# Reviewing a helical minibinder for a DUF2591 protein

The binder covers a largely nonpolar surface of a DUF2591 domain-containing protein from Aminipila, formed by one face of a helix and a neighbouring stretch of strand and loop, with charged residues at its edges. The 94-residue minibinder meets it mainly through its first two helices.

Target sequence: MNIALINKETNSCENIAVFEDIQKAVELFGEQYIIAEQTENYGIGDIYKDGIWSKKECIPAELPQQRREHAYETMRYKADQTPLILWKEEALTVNEANKKWMMYSAEGSEIANELSVLIVMAKSYIREIYPDNE

Starting binder: MEKLSEEEEIAVHFIQYAANHFIKRMAELKNGSLAEQEQVLKEAKTLLKVIKDNIKKYPKARPHYKKIYKALAKEVKEFDKLVKKAELKKKLNQ

Folding the sequences together gives this model.
Amino acid sequence: MNIALINKETNSCENIAVFEDIQKAVELFGEQYIIAEQTENYGIGDIYKDGIWSKKECIPAELPQQRREHAYETMRYKADQTPLILWKEEALTVNEANKKWMMYSAEGSEIANELSVLIVMAKSYIREIYPDNE
Amino acid sequence: MEKLSEEEEIAVHFIQYAANHFIKRMAELKNGSLAEQEQVLKEAKTLLKVIKDNIKKYPKARPHYKKIYKALAKEVKEFDKLVKKAELKKKLNQ
């Protein structure tokens, strides 16, 4: 039978191997991999999570580090363009909120404190969802 | 409950993240310095005000913001009592 060796961190199928039964695969590789029976039309590069196979988004296979970096860059850019900060009657991106914060801070307005809290938290949120290499 | 747009869901998720951050910080600071306690309390109260404003302005997301507000307000109320006791203790030791 065809047995898929699934990366425990990414849920990506890294290899397909032939075994007599699934228990032998679990004994040999269960410590390192999630062990699954291959379903028709799925294989290396596809995702297996919670008993369910899915196709990766027609993306060529990349090295794990390159894939991680591209995903982080894409999602970080999307988050920066999303108006995360709903403040007063406006929906603001982090950059827009920073501009308003500078204006209100220059005027000495205490309303800048609300923006400061939101901006700090929005930056933290973006880093939590899309962590950098540290 | 109405379906939220992707942008509305992200905004609600962000506010939940921020609320959870302050709940965690207040718990960590139960035995912290009074200065740190006062600063975190001030910031958490500021976030509560922002959430309360969002409850008024965004009727589709209102149930989600009300839920977040209630959880954060409970923890702020308890932490405020702790800070007030610490402030009184400091004053009595003068």
């Amino acid at each position: 039978m065809n047995i898929a060796l699934i990366n425990k961190e990414t849920n990506s199928c890294e290899n397909i191997a032939v075994f007599e039964d699934i228990q032998k695969a679990v004994e040999l590789f269960g410590e390192q991999y999630i062990i699954a029976e291959q379903t028709e039309n799925y294989g290396i590069g596809d995702i297996y999570k919670d008993g369910i196979w899915s196709k990766k988004e027609c993306i060529p296979a990349e090295l794990p580090q390159q894939r991680r970096e591209h995903a982080y860059e894409t999602m970080r850019y999307k988050a920066d363009q999303t108006p995360l900060i709903l403040w007063k009657e406006e929906a603001l991106t982090v950059n827009e909120a920073n501009k308003k914060w500078m204006m209100y801070s220059a005027e000495g307005s205490e309303i800048a404190n609300e923006l400061s809290v939101l901006i700090v938290m929005a930056k933290s949120y973006i880093r939590e969802i899309y962590p950098d290499n540290e | 409950m109405e379906k939220l747009s992707e942008e509305e869901e992200i905004a609600v998720h962000f506010i939940q993240y921020a609320a959870n951050h302050f709940i965690k910080r207040m718990a960590e600071l139960k035995n912290g310095s009074l200065a740190e306690q006062e600063q975190v309390l001030k910031e958490a109260k500021t976030l509560l005000k922002v959430i309360k404003d969002n409850i008024k302005k965004y009727p589709k997301a209102r149930p989600h913001y009300k839920k977040i507000y209630k959880a954060l307000a409970k923890e702020v109320k308890e932490f405020d009592k702790l800070v007030k006791k610490a402030e009184l203790k400091k004053k009595l030791n003068q």

The structures and all effects on binding are computational predictions, plausible guesses rather than measured results. Each variant is compared with the parent sequence, the best design up to that point. All changes are in the binder.

## 1. Y17F and N54L

Tyr17, on helix 1, lies against the target's Met121, Ser124, Tyr125 and Glu128, hydrogen bonding to Ser124. Asn54, on helix 2, only grazes target Leu86. With Y17F and N54L, the modelled interaction gets stronger, and both changes carry forward.

Phe17 gives up the hydrogen bonds and the Met121 contact, while Leu54 settles against Leu86. Binder Asp53 also gains a salt bridge to target Lys88. Covering a leucine with a nonpolar side chain plausibly helps, though neither change is tested alone.

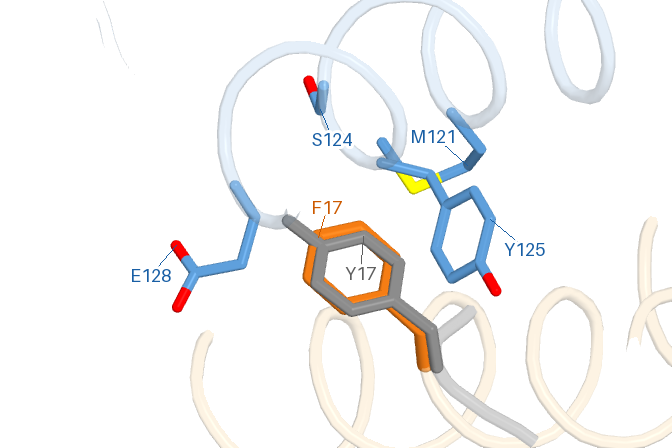
Y17F beside target Met121, Ser124, Tyr125 and Glu128, with the old side chain gray, the new one orange and target residues blue. The close-ups each come from a single predicted structure, whose polar contacts are dashed; the text counts only contacts that most of the models share.

## 2. L47F and V50T

On helix 2, Leu47 brushes the target's Val117, and Val50 rests on its Glu114 and Leu118. L47F with V50T is predicted to impair binding severely.

The model finds no reliable placement for the binder. Threonine may put a hydroxyl in a greasy spot, or phenylalanine may be too bulky.

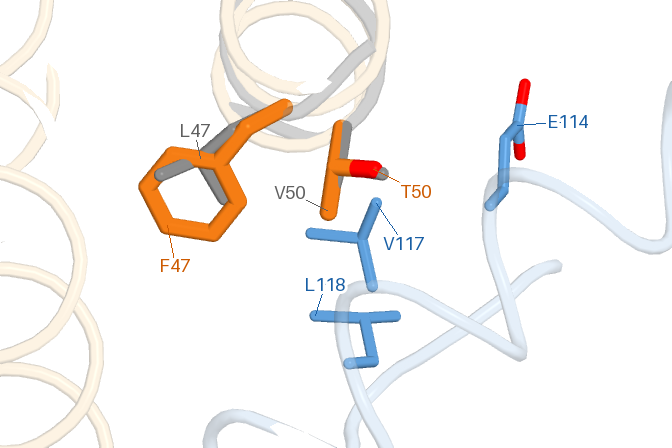
V50T and L47F overlaid on the parent pose, near target Glu114, Val117 and Leu118.

## 3. I10K and K57G

Ile10 lightly touches the target's Leu84 and Tyr125, and Lys57 leans on target Glu89. I10K and K57G together are expected to enhance affinity, giving a new parent sequence.

Lys10 reaches target Leu28, and Gly57 has no lasting contact. These contacts do little to explain the gain.

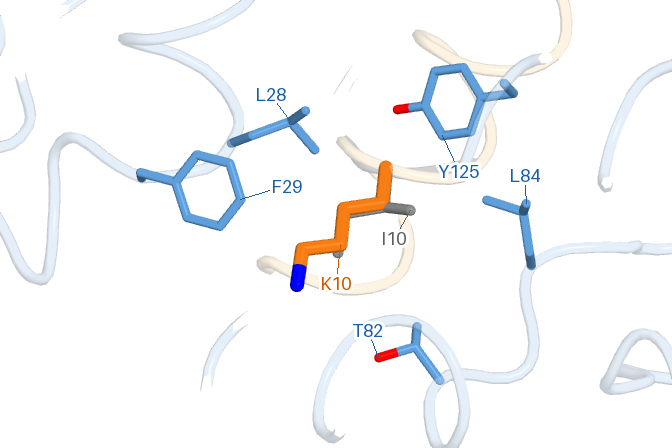
I10K, with the old binder overlaid on the new pose, near target Leu28, Leu84 and Tyr125.

## 4. A11R and H13A

Ala11 sits on the target's Leu86. His13 contacts target Phe19, Leu28 and Tyr125, hydrogen bonding to the last. A11R with H13A leaves predicted binding about the same, so the parent sequence stays.

Arg11 hydrogen bonds to the backbone of target Pro83 and lies along Leu84 and Leu86. Ala13 scarcely reaches Tyr125, and the binder's Asp53 loses its salt bridge. Gains and losses may cancel.

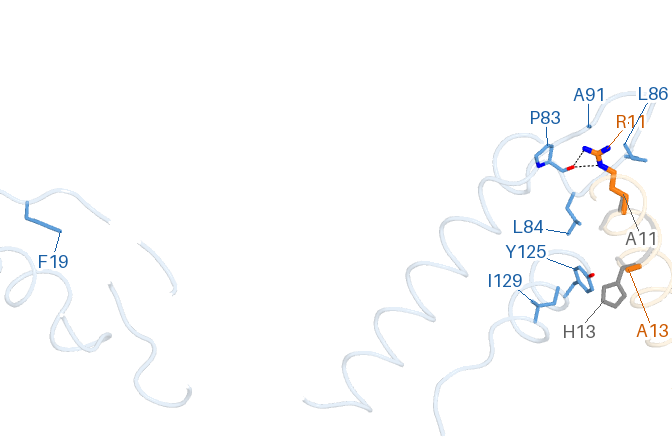
A11R and H13A with target Phe19, Pro83, Leu84, Leu86 and Tyr125.

## 5. K10I and F17Y

K10I and F17Y restore starting residues where Lys10 touches target Leu28 and Phe17 covers target Ser124, Tyr125 and Glu128. The modelled interaction is essentially unchanged, and neither is kept.

Ile10 again grazes Leu84 and Tyr125, and Tyr17 regains Met121 and a hydrogen bond to Ser124. Unless these reversions offset each other, the earlier gains probably owe more to N54L and K57G.

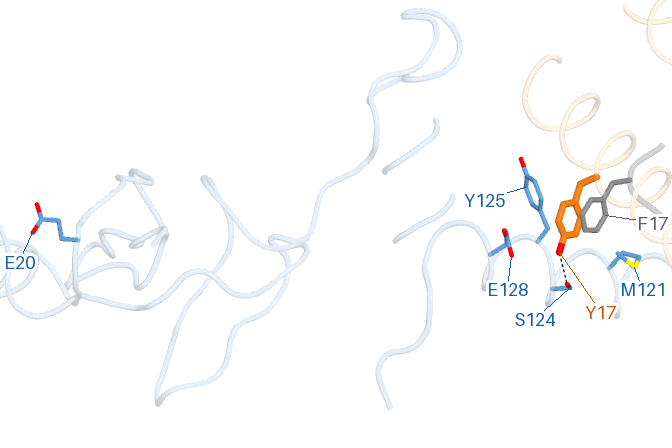
F17Y among target Met121, Ser124, Tyr125 and Glu128.

## 6. E6K, E7L, A11R and L54F

Glu6 hydrogen bonds to the target's Gln32 but sits near its similarly charged Glu31. Glu7 has no regular partner, while Ala11 and Leu54 touch target Leu86. Combining E6K, E7L, A11R and L54F is predicted to improve binding, and all four enter the parent sequence.

Lys6 makes no persistent contact, Leu7 meets target Pro83, and Arg11 again bonds to the Pro83 backbone while covering Leu84 and Leu86. Phe54 and the binder's unchanged Tyr65 also lie on Leu86. Better burial of this strand and relief of charge repulsion may outweigh the loss of Asp53's salt bridge and of binder Phe14's contact with target Leu118.

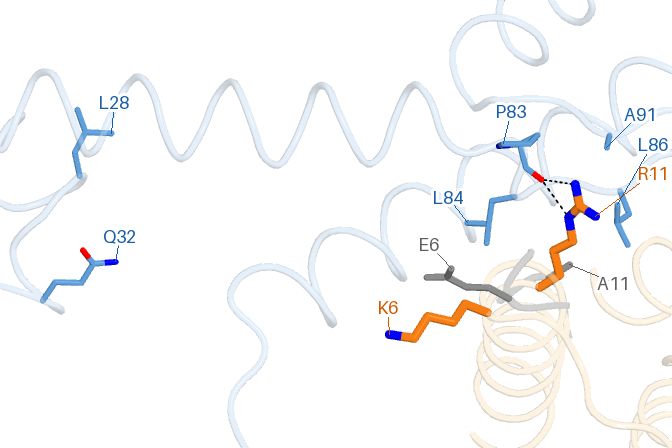
A11R and E6K with target Gln32, Pro83, Leu84 and Leu86.

## 7. R11Q, F17Y, A18F and K42S

Arg11 holds the target strand, Phe17 and Ala18 touch target Met121, and Lys42 skims target Asn113. The set R11Q, F17Y, A18F and K42S is expected to hurt badly.

No dependable complex emerges. Tyr17 was tolerated before, so likelier causes include crowding by Phe18 and the shorter reach of Gln11.

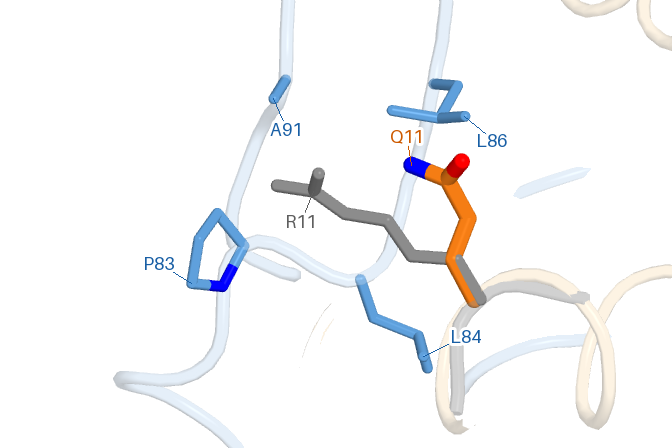
R11Q overlaid on the parent pose, near target Pro83, Leu84 and Leu86.

## 8. R11N and V50I

Arg11 spans the target's Pro83, Leu84 and Leu86, while Val50 contacts its Glu114 and Leu118. Under R11N and V50I, the modelled interaction gets much weaker.

Asn11 bonds to the Leu84 backbone instead and still touches Leu86, and Ile50 keeps valine's partners. Binder Tyr65 leaves Leu86 as Leu7 reaches it. The binder may be reseated less favorably, but the contacts hardly explain so large a drop.

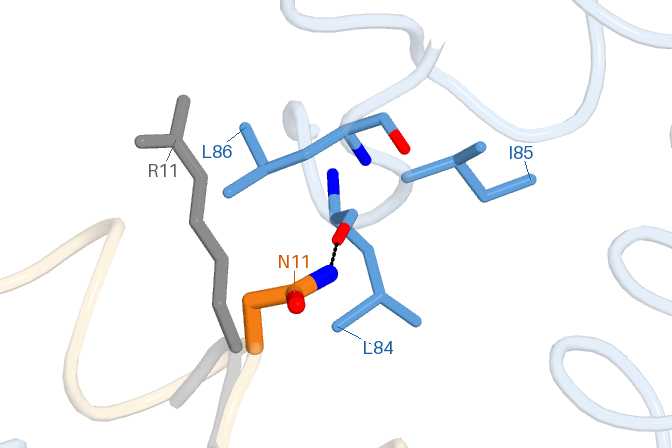
R11N, with the old binder overlaid on the new pose, beside target Leu84, Ile85 and Leu86.

## 9. L7E, R11W, A18M and K49R

Leu7 and Arg11 meet target Pro83, Ala18 faces target Met121, and Lys49 forms a salt bridge with target Glu114. L7E, R11W, A18M and K49R are expected to reduce affinity sharply.

The binder's position becomes uncertain. Tryptophan cannot easily mimic arginine's flexible reach to the backbone, and methionine may overfill position 18.

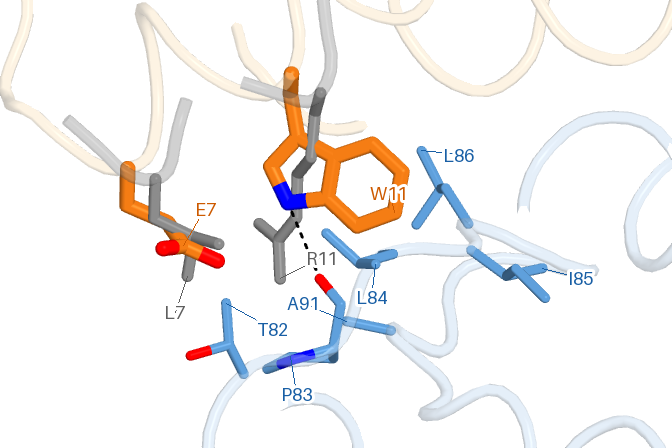
R11W and L7E near target Pro83, Leu84 and Leu86.

## 10. F14Y, L47I, V50I and Y58V

Phe14 nestles among the target's Leu84, Met121, Ala122 and Tyr125. Val50 and, faintly, Leu47 touch target Leu118, and Tyr58 covers target Leu86 from a loop. Predicted binding is greatly impaired by F14Y, L47I, V50I and Y58V.

Tyr14 adds target Ile85 and a hydrogen bond to the Leu118 backbone. Ile47 meets target Val117, Ile50 touches Leu86 and Leu118, and Val58 loses Leu86. The new bond may not repay burying a hydroxyl and shrinking residue 58.

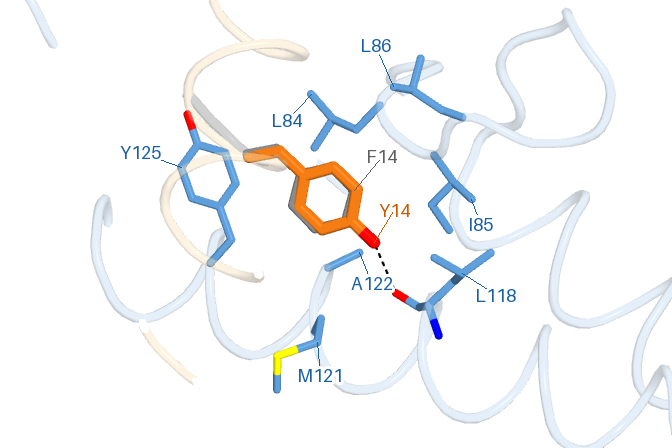
F14Y, with the old binder overlaid on the new pose, among target Leu84, Leu118, Met121, Ala122 and Tyr125.

## 11. F14Y, F17K, A18V and Y58Q

Phe14, Phe17 and Ala18 surround target Met121, and Tyr58 rests on target Leu86. With F14Y, F17K, A18V and Y58Q, expected affinity falls steeply.

The model cannot settle on a complex, perhaps because two aromatic rings are lost and position 18 is enlarged.

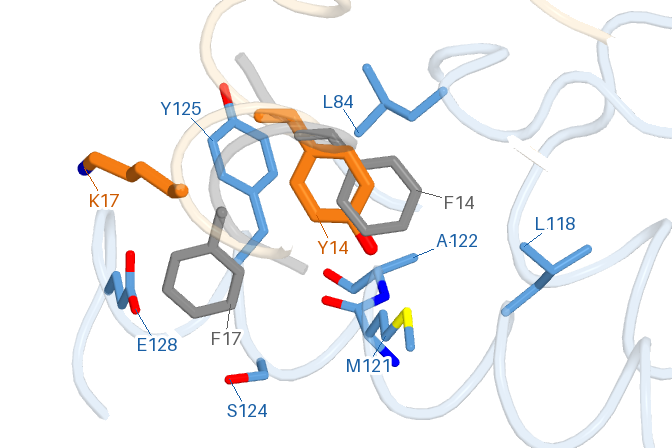
F14Y and F17K near target Leu84, Met121, Ser124, Tyr125 and Glu128.

## 12. F17N and E43D

Phe17 stretches along the target helix from Met121 to Glu128, and Glu43 touches target Val117. F17N plus E43D is expected to hurt considerably.

No trustworthy pose remains. Both replacements are smaller and probably leave nonpolar target surface uncovered.

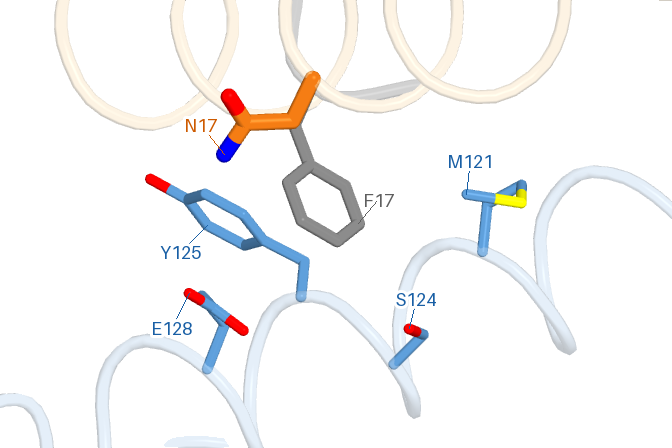
F17N overlaid on the parent pose, by target Met121, Ser124, Tyr125 and Glu128.

## 13. F17Y and F22Y

F17Y and F22Y each add a hydroxyl to a ring touching target Met121, with Phe22 also contacting target Val117. The modelled interaction gets weaker.

Both rings keep their partners, and Tyr17 bonds to target Ser124. Given variant 5, suspicion falls on Tyr22, whose hydroxyl finds no target partner.

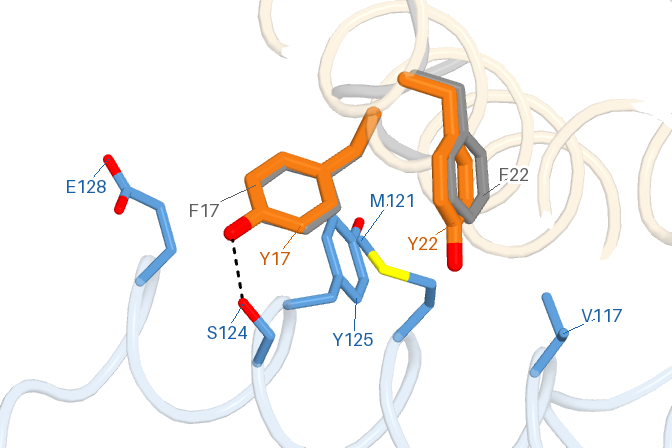
F17Y and F22Y with target Val117, Met121, Ser124, Tyr125 and Glu128.

## 14. R11E, F14Y, F17M and H21Y

Arg11 bonds to the target's Pro83 backbone, while Phe14, Phe17 and His21 all contact its Met121. R11E, F14Y, F17M and H21Y are predicted to impair binding heavily.

The docking is unreliable. Glutamate cannot donate arginine's hydrogen bond, though the other changes may contribute as much.

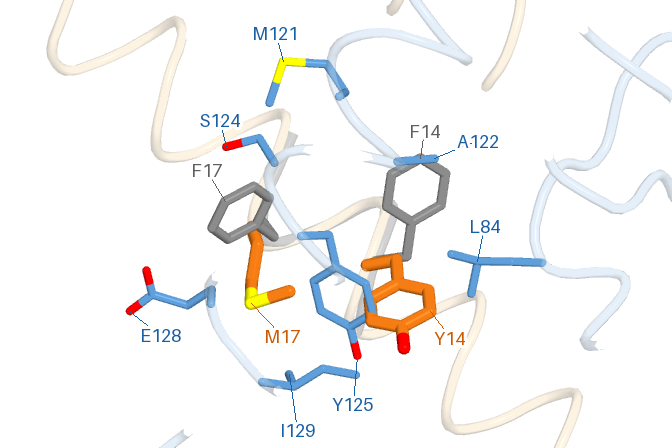
F14Y and F17M overlaid on the parent pose, near target Leu84, Met121, Ala122 and Tyr125.

## 15. K10E, K42Y, T46V and Y65W

Lys10 now grazes the target's Leu84 and Tyr125, and Lys42 its Asn113. Thr46 contacts target Glu114 and Val117, and Tyr65, on helix 3, target Leu86. Together, K10E, K42Y, T46V and Y65W are expected to reduce affinity.

Glu10 hydrogen bonds to Tyr125, Tyr42 packs against Asn113, and Val46 and Trp65 retain their predecessors' partners. Binder Val50 loses Glu114, but the contacts offer no clear cause.

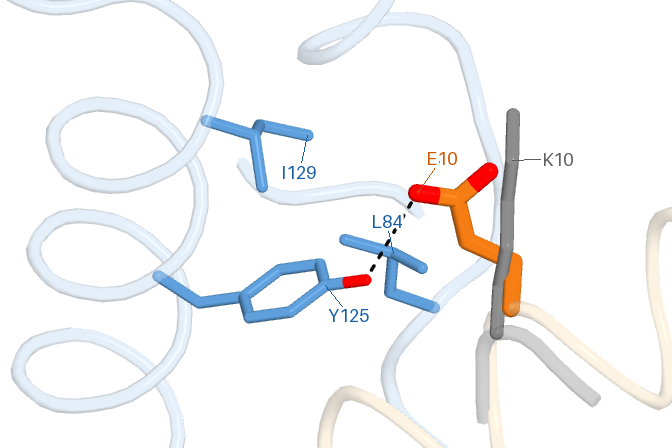
K10E beside target Leu84, Tyr125 and Ile129.

## 16. H21Q, T46S, V50M and D53S

His21 touches target Met121. Thr46 and Val50 rest on the target helix at Glu114, whose negative charge lies near binder Asp53. H21Q, T46S, V50M and D53S make the modelled interaction far weaker.

No convincing arrangement is found. Any relief of repulsion may be outweighed by poorer packing, particularly from the longer Met50.

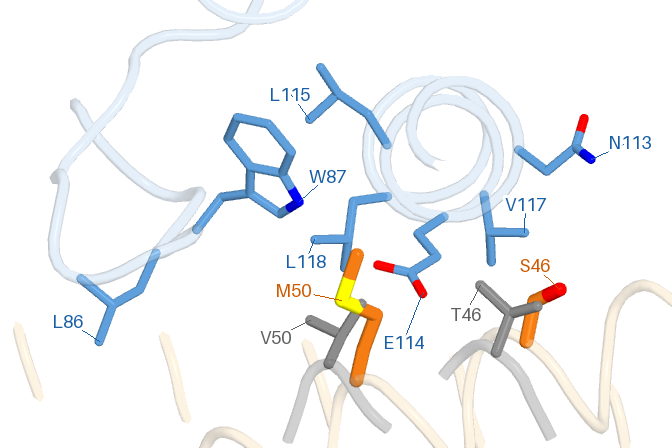
V50M and T46S near target Glu114, Val117 and Leu118.

## What the target favors

Variant 6 is the best overall, with predicted binding far better than the start and a confidently modelled interface. It carries E6K, E7L, I10K, A11R, Y17F, N54F and K57G.

Final binder: MEKLSKLEEKRVHFIQFAANHFIKRMAELKNGSLAEQEQVLKEAKTLLKVIKDFIKGYPKARPHYKKIYKALAKEVKEFDKLVKKAELKKKLNQ

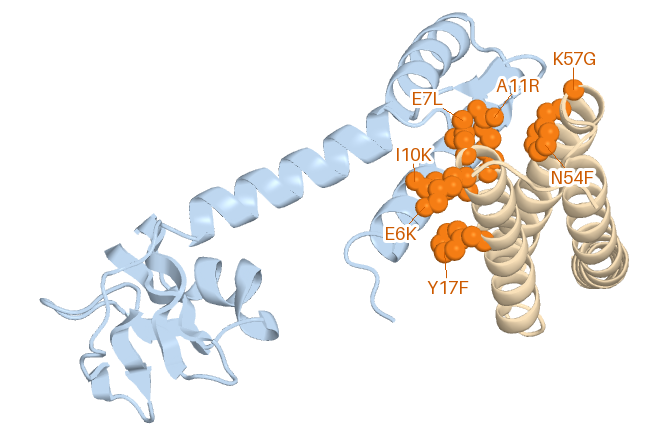
The final complex, with the target pale blue, the binder pale orange and side chains that differ from the start as orange spheres.

Because changes always came in groups, single-position preferences are inferences. Around the target's Met121 and Tyr125, the predictions favor binder Phe14, an aromatic ring at 17, a small Ala18 and Phe22, supported by His13 and His21. Along the target strand, they favor Leu7 on Pro83, Arg11 reaching the backbone, and large hydrophobic side chains at 54, 58 and 65 around Leu86. On helix 2, they favor keeping Val50 against target Leu118, Glu43 and Thr46 against Val117, and Lys49 paired with Glu114.

The predictions argue against tyrosine at 14 and probably 22, nonaromatic residues at 17, anything larger at 18, and replacing Arg11, Val50 or Tyr58. Extra hydrogen bonds alone do not assure better predicted binding, and close nonpolar fit appears to matter more.